# Nanobody mutations against a Methanobrevibacter nucleic acid-binding protein

Target, a nucleic acid-binding protein from Methanobrevibacter: MTKPVFYDTDCLSSFLQINRIDLLKKEYSKIIISAKVKEELFDKNTPEKIKNRLTSIIQEGYVEIKDLEFGSAEFEQYYEFITDDKTEDIGKGELSVISLAIVKNGILASNNLNDVCYFVKKYNLEHVTTSKIIVTCYEKRYLTFDEADKIWKELLKNPKHPQMSFKDFYDKNDKMCYE

Starting nanobody, numbered sequentially along the chain: DVQLVESGGGLVQAGGSLRVSCAASGRTSSTWYYGWFRQAPGKEREFVAAILWKGADTYYADSVKGRFTISRDSAKNTVYLQMNSLKPEDTAVYYCAALESKDYRLMYLPEEYDYWGQGTQVTVSS

The predicted pose of the binder on its target:
């Protein structure tokens, strides 16, 4: 059984920007985001093409939006983070998704290693990045090397993406937060 | 100690809008919530809205969700309640209150609040 995957704003935006949600459909059953992440993605400053692509996959039923219900375990976890000096400065969209992933025993999909590695280590949280998802898609033969390399070049426009070639990233086999 | 002074109350016709303000002085880091409560004649004081000062998360009674917005200006130590789409049943004295507990379950409970303002009258005519 595949664990649920919870996406932060940046990770989901990356797949919307390159228009490759099909890769997520092949690897995972659904995209799960929080209400706060949805709110961030529909912000006035988000490009209209991103909003339109997100609207489309919501209408398809591929996106599940989870609210942090007041008094739930996921709300309690989130509340702990927003009231703790160590974690309060992290964005609320990101904290909401981290809280869901912890409580629901899911996978956190996030590119912001500086913020998320603390949680990955402390809570033994399973974690993937956009870059690792592309590697997985290549290894499972959803992508040829050339297709993965082409996608990678588009992702390099994002400064949070590893600034190296797809081949070098693949050969390095970076363990991300786990080293 | 925290001192709270409400202002901005008045008479407004149904469907109208009004903003009430709460100036807080003497605030310390032990103040976790500011809340708005209201009391209509012959009724108990009831929860309207609260704001977690640190981080600014907001909470609302079901009867006001979507119509009222609580906010803060940390530079002015002031809490606001923007009331839109007002109804005659919103007529009440509106009180600002401060809670010195981190426990979010207490923020709904007027008896748990440590400091209170004098109240400001809001009257909504038909």
């Amino acid at each position: 059984m595949t664990k649920p995957v919870f996406y932060d704003t940046d990770c989901l935006s990356s797949f919307l920007q390159i228009n490759r949600i099909d890769l997520l459909k092949k690897e995972y059953s659904k995209i799960i985001i929080s209400a706060k992440v949805k709110e961030e993605l529909f912000d006035k400053n988000t490009p209209e093409k991103i909003k339109n692509r997100l609207t489309s996959i919501i209408q398809e039923g591929y996106v599940e939006i989870k609210d942090l219900e007041f008094g739930s375990a996921e709300f309690e976890q989130y509340y702990e983070f927003i009231t703790d000096d160590k974690t309060e400065d992290i964005g609320k969209g990101e904290l909401s998704v981290i809280s869901l992933a912890i409580v629901k025993n899911g996978i956190l999909a996030s590119n912001n290693l500086n913020d998320v590695c603390y949680f990955v280590k402390k809570y033994n949280l399973e974690h993937v990045t956009t870059s690792k998802i592309i590697v997985t898609c290549y290894e499972k033969r959803y992508l040829t090397f050339d297709e993965a390399d082409k996608i990678w070049k588009e992702l390099l426009k994002n400064p949070k993406h590893p600034q190296m070639s797809f081949k070098d990233f693949y050969d390095k086999n970076d363990k991300m937060c786990y080293e | 100690d925290v001192q709270l002074v409400e202002s901005g109350g008045g008479l407004v016709q149904a469907g109208g809008s009004l903003r009430v303000s709460c100036a807080a002085s003497g605030r310390t880091s032990s103040t976790w919530y500011y809340g708005w409560f209201r009391q209509a004649p012959g009724k108990e004081r009831e929860f309207v809205a609260a704001i977690l000062w640190k981080g600014a998360d907001t909470y609302y009674a079901d009867s006001v969700k979507g119509r009222f917005t609580i906010s803060r200006d940390s530079a002015k130590n002031t809490v606001y309640l923007q009331m839109n789409s007002l109804k005659p049943e919103d007529t009440a004295v509106y009180y600002c209150a401060a809670l010195e507990s981190k426990d979010y379950r207490l923020m709904y409970l007027p008896e748990e609040y440590d400091y209170w303002g004098q109240g400001t009258q809001v009257t909504v005519s038909s």

All structures and binding outcomes here were computed, not measured.

## Lysine 54 to glutamate

Mutating lysine 54 to glutamate in CDR2 sharply reduced predicted binding. Lys54 had formed salt bridges with the target's loop residues Asp85 and Glu88. The mutant could not be placed reliably, probably because glutamate turned that attraction into repulsion.

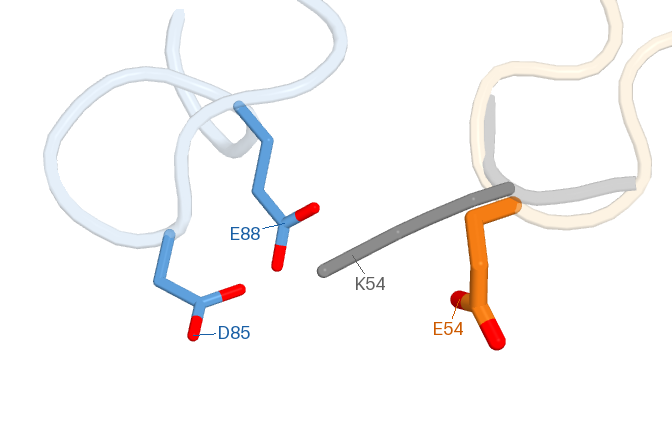
Lysine 54 to glutamate, overlaid on the reference pose near Asp85 and Glu88, with the old side chain gray, the new one orange and target residues blue. These views use one predicted model apiece and draw its polar contacts as dashes; the text counts only contacts that most of the models share.

## Tyrosine 59 to alanine, tyrosine 104 to phenylalanine

This pair was expected to hurt badly, and gave no dependable pose. Tyr59 (CDR2) and Tyr104 (CDR3) had both rested against the target's Phe70 and Phe75. Tyr104 also touched target Gly71 and Tyr79 and hydrogen-bonded to Glu76. Losing one ring, the other's hydroxyl, or both could have been responsible.

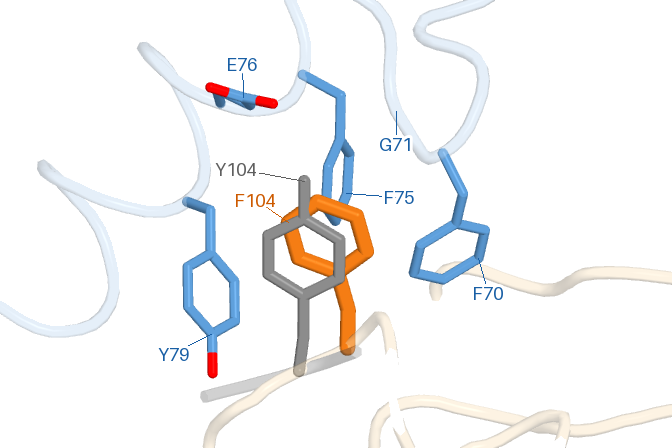
Tyrosine 104 to phenylalanine, with target Phe70, Gly71, Phe75, Glu76 and Tyr79.

## Tyrosine 108 to phenylalanine

Predicted binding was essentially unchanged by this CDR3 mutation. Tyr108 had made no consistent contact, whereas phenylalanine reached the target's loop residue Phe70. That extra contact was evidently not enough, and the starting design remained the reference.

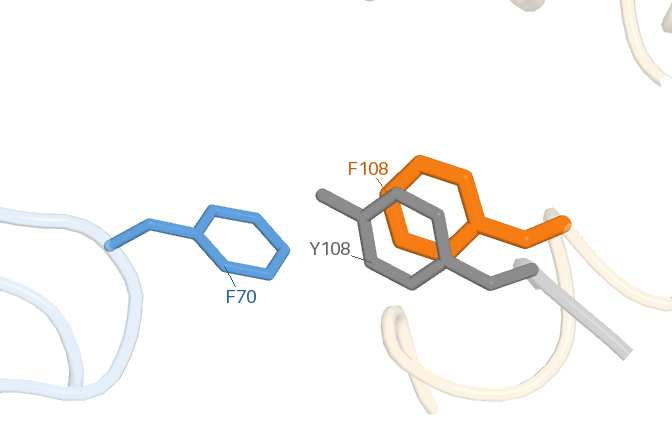
Tyrosine 108 to phenylalanine, beside target Phe70.

## Alanine 56 to glycine, tyrosine 108 to valine

Together these improved predicted binding, and the mutant became the reference. Val108 met target Phe70, while Gly56 in CDR2 only grazed target Lys92, as alanine had.

Elsewhere, binder Leu52 gained contact with target Thr83, and binder Asp57 packed against Tyr78 and hydrogen-bonded to Tyr79. Hydrogen bonds from binder Tyr33 and Lys102 to Tyr79, and from Tyr104 to Glu76, disappeared. Glycine's flexibility may have let CDR2 resettle, but neither mutation was tested alone.

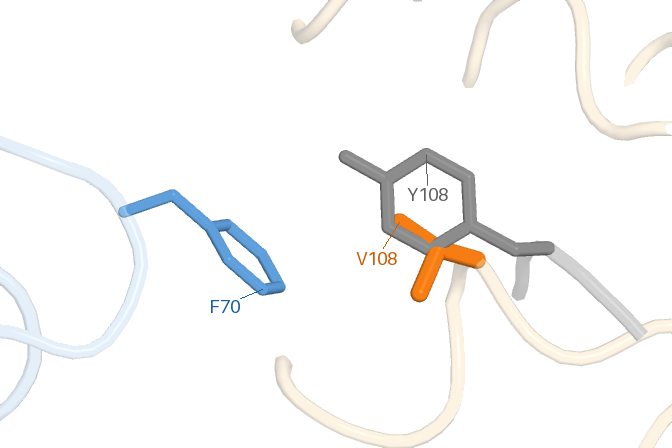
Tyrosine 108 to valine, beside target Phe70.

## Leucine 52 to aspartate, threonine 58 to isoleucine

Predicted binding fell steeply with these CDR2 mutations, and no convincing complex emerged. Leu52 had lain against Ile82 and Thr83 on a target helix, while Thr58 only brushed target Tyr79. Burying a carboxylate beside Ile82 was a plausible cost, although Ile58 may have contributed.

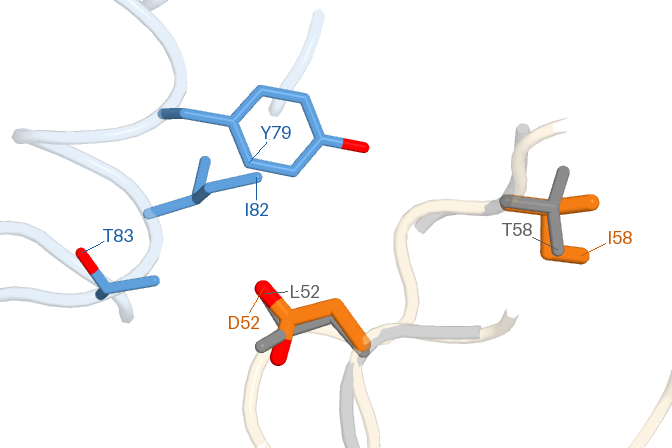
Leucine 52 to aspartate and threonine 58 to isoleucine, overlaid on the reference pose near target Tyr79, Ile82 and Thr83.

## Tyrosine 59 to arginine, tyrosine 104 to histidine

These mutations were expected to hurt severely, and the mutant's position on the target was uncertain. Both tyrosines had covered the target's Phe70 and Phe75. A charged chain and a smaller, polar ring probably matched that hydrophobic surface poorly.

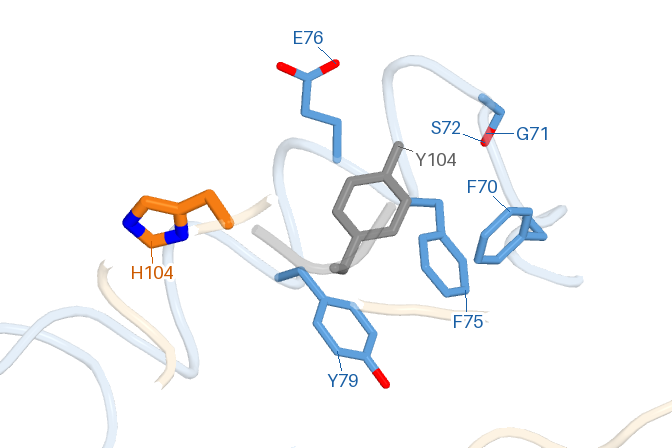
Tyrosine 104 to histidine, overlaid on the reference pose near target Phe70, Phe75, Glu76 and Tyr79.

## Tryptophan 32 to glutamine, tyrosine 104 to asparagine

A large loss of predicted binding followed, with no trustworthy pose. Trp32 in CDR1 had leaned on target Thr83, and Tyr104 had spanned target Phe70, Phe75, Glu76 and Tyr79. Small polar amides presumably could not replace those broad rings, though each mutation's share was unknown.

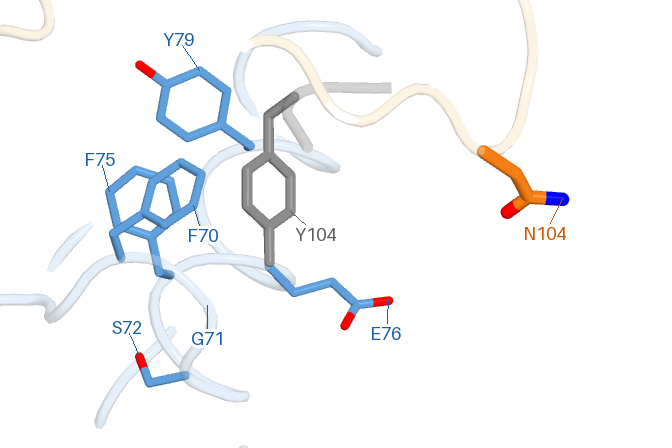
Tyrosine 104 to asparagine, overlaid on the reference pose near target Phe70, Phe75, Glu76 and Tyr79.

## Glycine 55 to alanine

This single CDR2 mutation was expected to help, and it joined Gly56 and Val108 in the reference. Ala55 kept the backbone hydrogen bond to target Lys92 and added packing against target Ile82, suggesting that its methyl filled a small gap.

Binder Tyr33 and Lys102 regained their hydrogen bonds to target Tyr79, which Leu52 now also touched. Binder Asp57 gave up a salt bridge to target Lys36, its packing on Tyr78 and its bond to Tyr79.

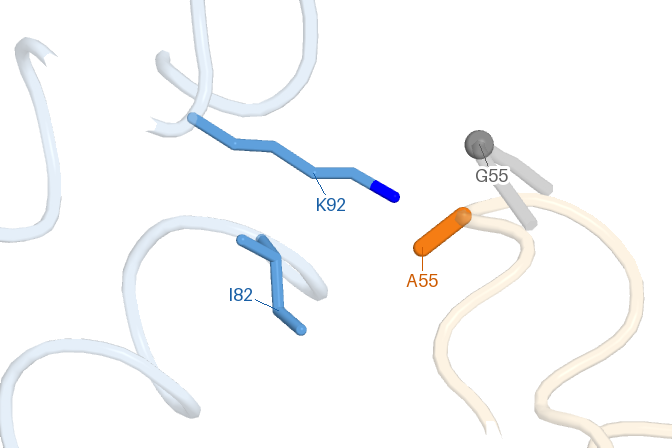
Glycine 55 to alanine, with target Ile82 and Lys92.

## Leucine 52 to tyrosine, tyrosine 104 to phenylalanine

Predicted binding was greatly reduced. Tyr52 hydrogen-bonded to the backbone of target Ile82 and packed against Ile82 and Thr83, but lacked leucine's contact with Tyr79. Phe104 lost target Phe70, Gly71 and the hydrogen bond to Glu76, reaching Glu80 instead.

Binder Ala55 also left Ile82, Tyr59 left Phe75, and Tyr33 lost its bond to Tyr79. Despite new contacts from Asp57 and Lys102, the nanobody seemed to have shifted to a poorer fit.

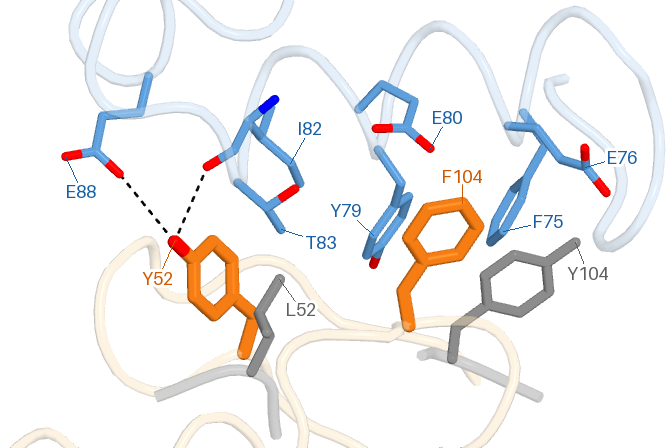
Leucine 52 to tyrosine and tyrosine 104 to phenylalanine, with target Phe75, Glu76, Tyr79, Glu80, Ile82 and Thr83.

## Aspartate 57 to tyrosine, lysine 102 to threonine

This combination was expected to hurt heavily and yielded no reliable complex. Asp57 in CDR2 had hydrogen-bonded to target Tyr78, touched Ile82 and formed a salt bridge with Lys92, which tyrosine could not reproduce. Lys102 in CDR3 had bonded to target Tyr79 through its backbone, which a β-branched threonine might have disturbed.

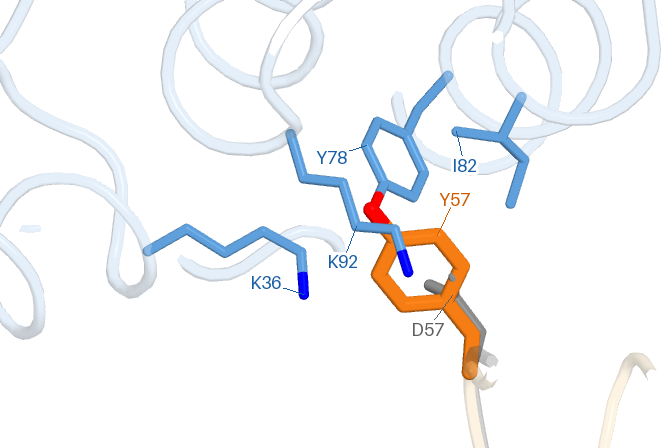
Aspartate 57 to tyrosine, overlaid on the reference pose near target Lys36, Tyr78, Ile82 and Lys92.

## Leucine 52 to lysine, tyrosine 59 to phenylalanine

Predicted binding dropped far below the reference, and the pose was unresolved. Leu52 had sat against target Tyr79 and Ile82, and Tyr59 against Phe70 and Phe75. Since phenylalanine kept the ring, a charge at the hydrophobic position 52 was the likelier, though unproven, cause.

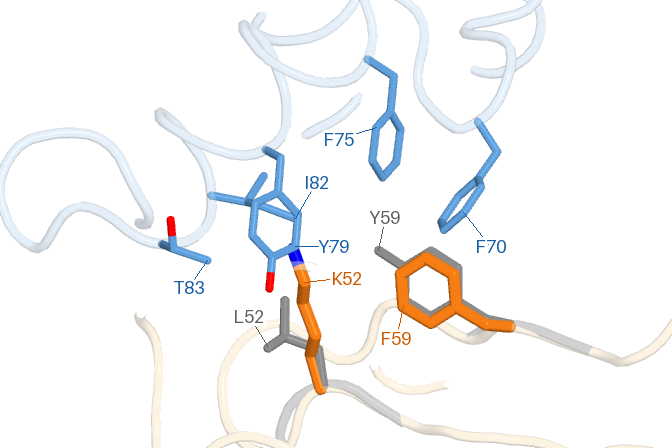
Leucine 52 to lysine and tyrosine 59 to phenylalanine, overlaid on the reference pose near target Phe70, Phe75, Tyr79 and Ile82.

## Tyrosine 33 to phenylalanine, aspartate 57 to tryptophan

These mutations left predicted binding about the same and were not kept. Phe33 in CDR1 still packed against target Tyr79, without the hydrogen bond. Trp57 traded aspartate's bonds to target Tyr78 and Lys92 for contact with Phe70 and Phe75, retaining Ile82. Binder Tyr59 lost Phe75, and Tyr104 lost Gly71. The new hydrophobic packing may have offset these losses.

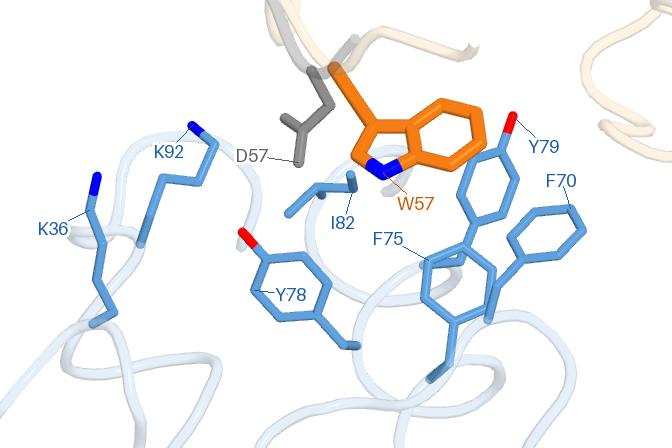
Aspartate 57 to tryptophan, with target Phe70, Phe75, Tyr78, Ile82 and Lys92.

## Leucine 52 to aspartate, tyrosine 104 to phenylalanine

Predicted binding suffered greatly, with no credible pose. Aspartate replaced the leucine that had covered target Tyr79 and Ile82, and phenylalanine lacked the hydroxyl for bonding to target Glu76. Both had appeared in earlier poor mutants, but never alone, so their effects could not be separated.

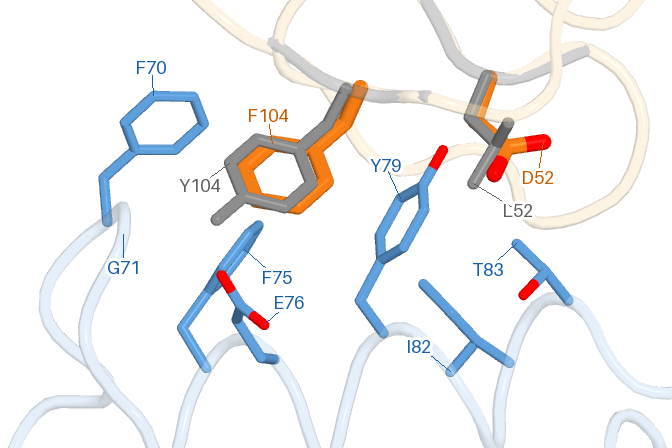
Leucine 52 to aspartate and tyrosine 104 to phenylalanine, overlaid on the reference pose near target Phe70, Glu76, Tyr79 and Ile82.

## Tryptophan 32 to threonine, aspartate 57 to glutamate

The pair was expected to hurt greatly, and the mutant found no well-defined placement. Threonine removed the large ring that had met target Thr83. Glutamate kept the charge, but its extra length may have misaligned the bonds to target Tyr78 and Lys92.

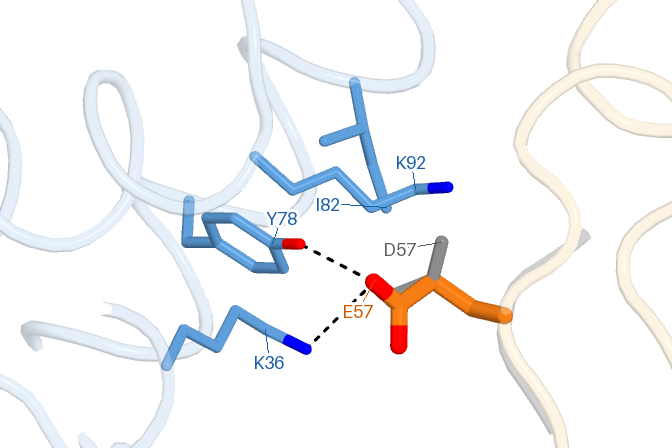
Aspartate 57 to glutamate, overlaid on the reference pose near target Lys36, Tyr78, Ile82 and Lys92.

## Tyrosine 33 to phenylalanine, valine 108 to methionine

Predicted binding improved, and both mutations entered the reference. Phe33 stayed against target Tyr79 without a hydrogen bond. Val108 had no longer been making steady contact, whereas the longer, flexible Met108 reached target Phe70. That reach may have helped, but Phe108 had touched the same residue without benefit, and Phe33 could have shared the credit.

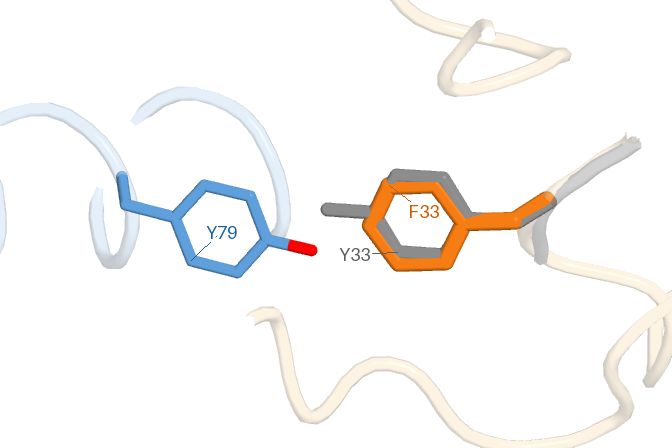
Tyrosine 33 to phenylalanine, beside target Tyr79.

## Aspartate 57 to glutamine, tyrosine 59 to aspartate

These mutations strongly reduced predicted binding. Gln57 lost target Tyr78, Ile82 and Lys92 and lay against Phe70 and Phe75 instead, while Asp59 retained only Phe70. Binder Ala55 lost its bond to Lys92 and Met108 left Phe70, though Tyr104 gained a bond to the Gly71 backbone. Polar groups on the aromatic patch probably compensated poorly for the lost ring and salt bridge.

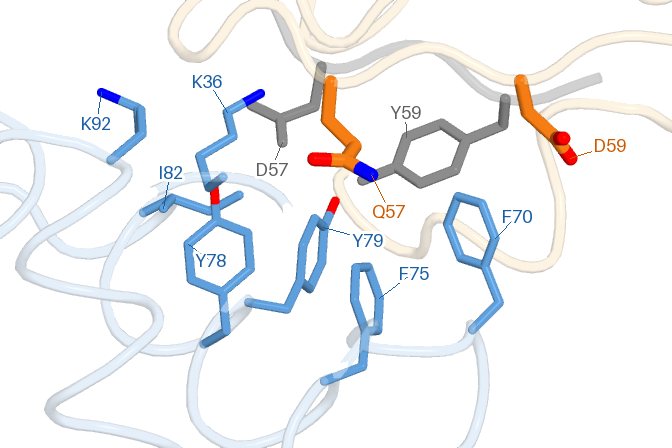
Aspartate 57 to glutamine and tyrosine 59 to aspartate, with target Phe70, Phe75, Tyr78, Ile82 and Lys92.

## Tyrosine 59 to tryptophan, tyrosine 104 to histidine

This mutant showed reduced predicted binding, though less drastically. Trp59 preserved the packing on target Phe70 and Phe75. His104 kept Phe70, Phe75 and Tyr79 and hydrogen-bonded to Glu76, but lost Gly71. Binder Arg105 lost its salt bridge to Glu76, and Met108 left Phe70. Retaining two rings may have limited the damage.

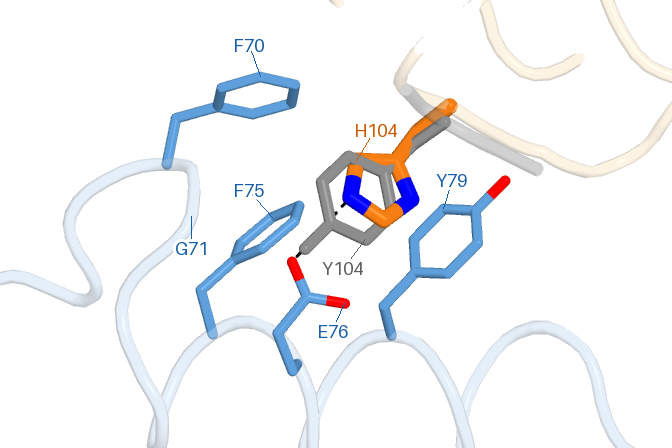
Tyrosine 104 to histidine, with target Phe70, Gly71, Phe75, Glu76 and Tyr79.

## What the predictions favored

The best design carried tyrosine 33 to phenylalanine, glycine 55 to alanine, alanine 56 to glycine and tyrosine 108 to methionine. Its interface was modelled with confidence, and its predicted binding far exceeded the starting design's.

Final sequence: DVQLVESGGGLVQAGGSLRVSCAASGRTSSTWFYGWFRQAPGKEREFVAAILWKAGDTYYADSVKGRFTISRDSAKNTVYLQMNSLKPEDTAVYYCAALESKDYRLMMLPEEYDYWGQGTQVTVSS

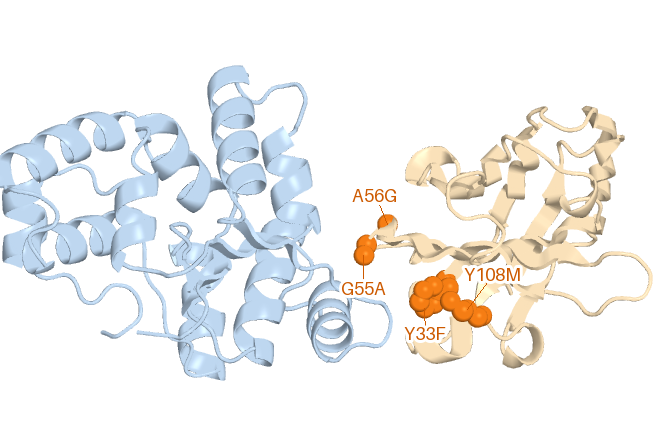
The final complex, with the target pale blue, the nanobody pale orange and side chains differing from the start as orange spheres.

The predictions favored hydrophobic cover for the target's Phe70, Phe75 and Tyr79. Binder Tyr59 and Tyr104 supplied rings, supported by Phe33 on Tyr79 and by Met107 and Met108 on Phe70. Around target Ile82 and Thr83, they favored the nonpolar Leu52, a small methyl at 55 and the broad Trp32.

At the polar edges, they favored complementary charges: binder Lys54 opposite Glu88, Arg105 opposite Glu76, and Asp57 opposite Lys92, although tryptophan at 57 was tolerated alongside Phe33. Backbone hydrogen bonds from binder Ala55 to Lys92 and Lys102 to Tyr79 completed the interface.

The clearest thing to avoid was an acid at binder position 54. Mutants with charged or bulkier residues at 52, small polar residues at 32, or any tested replacement for Tyr59 or Tyr104 also had lower predicted binding, but that evidence came entirely from paired mutations.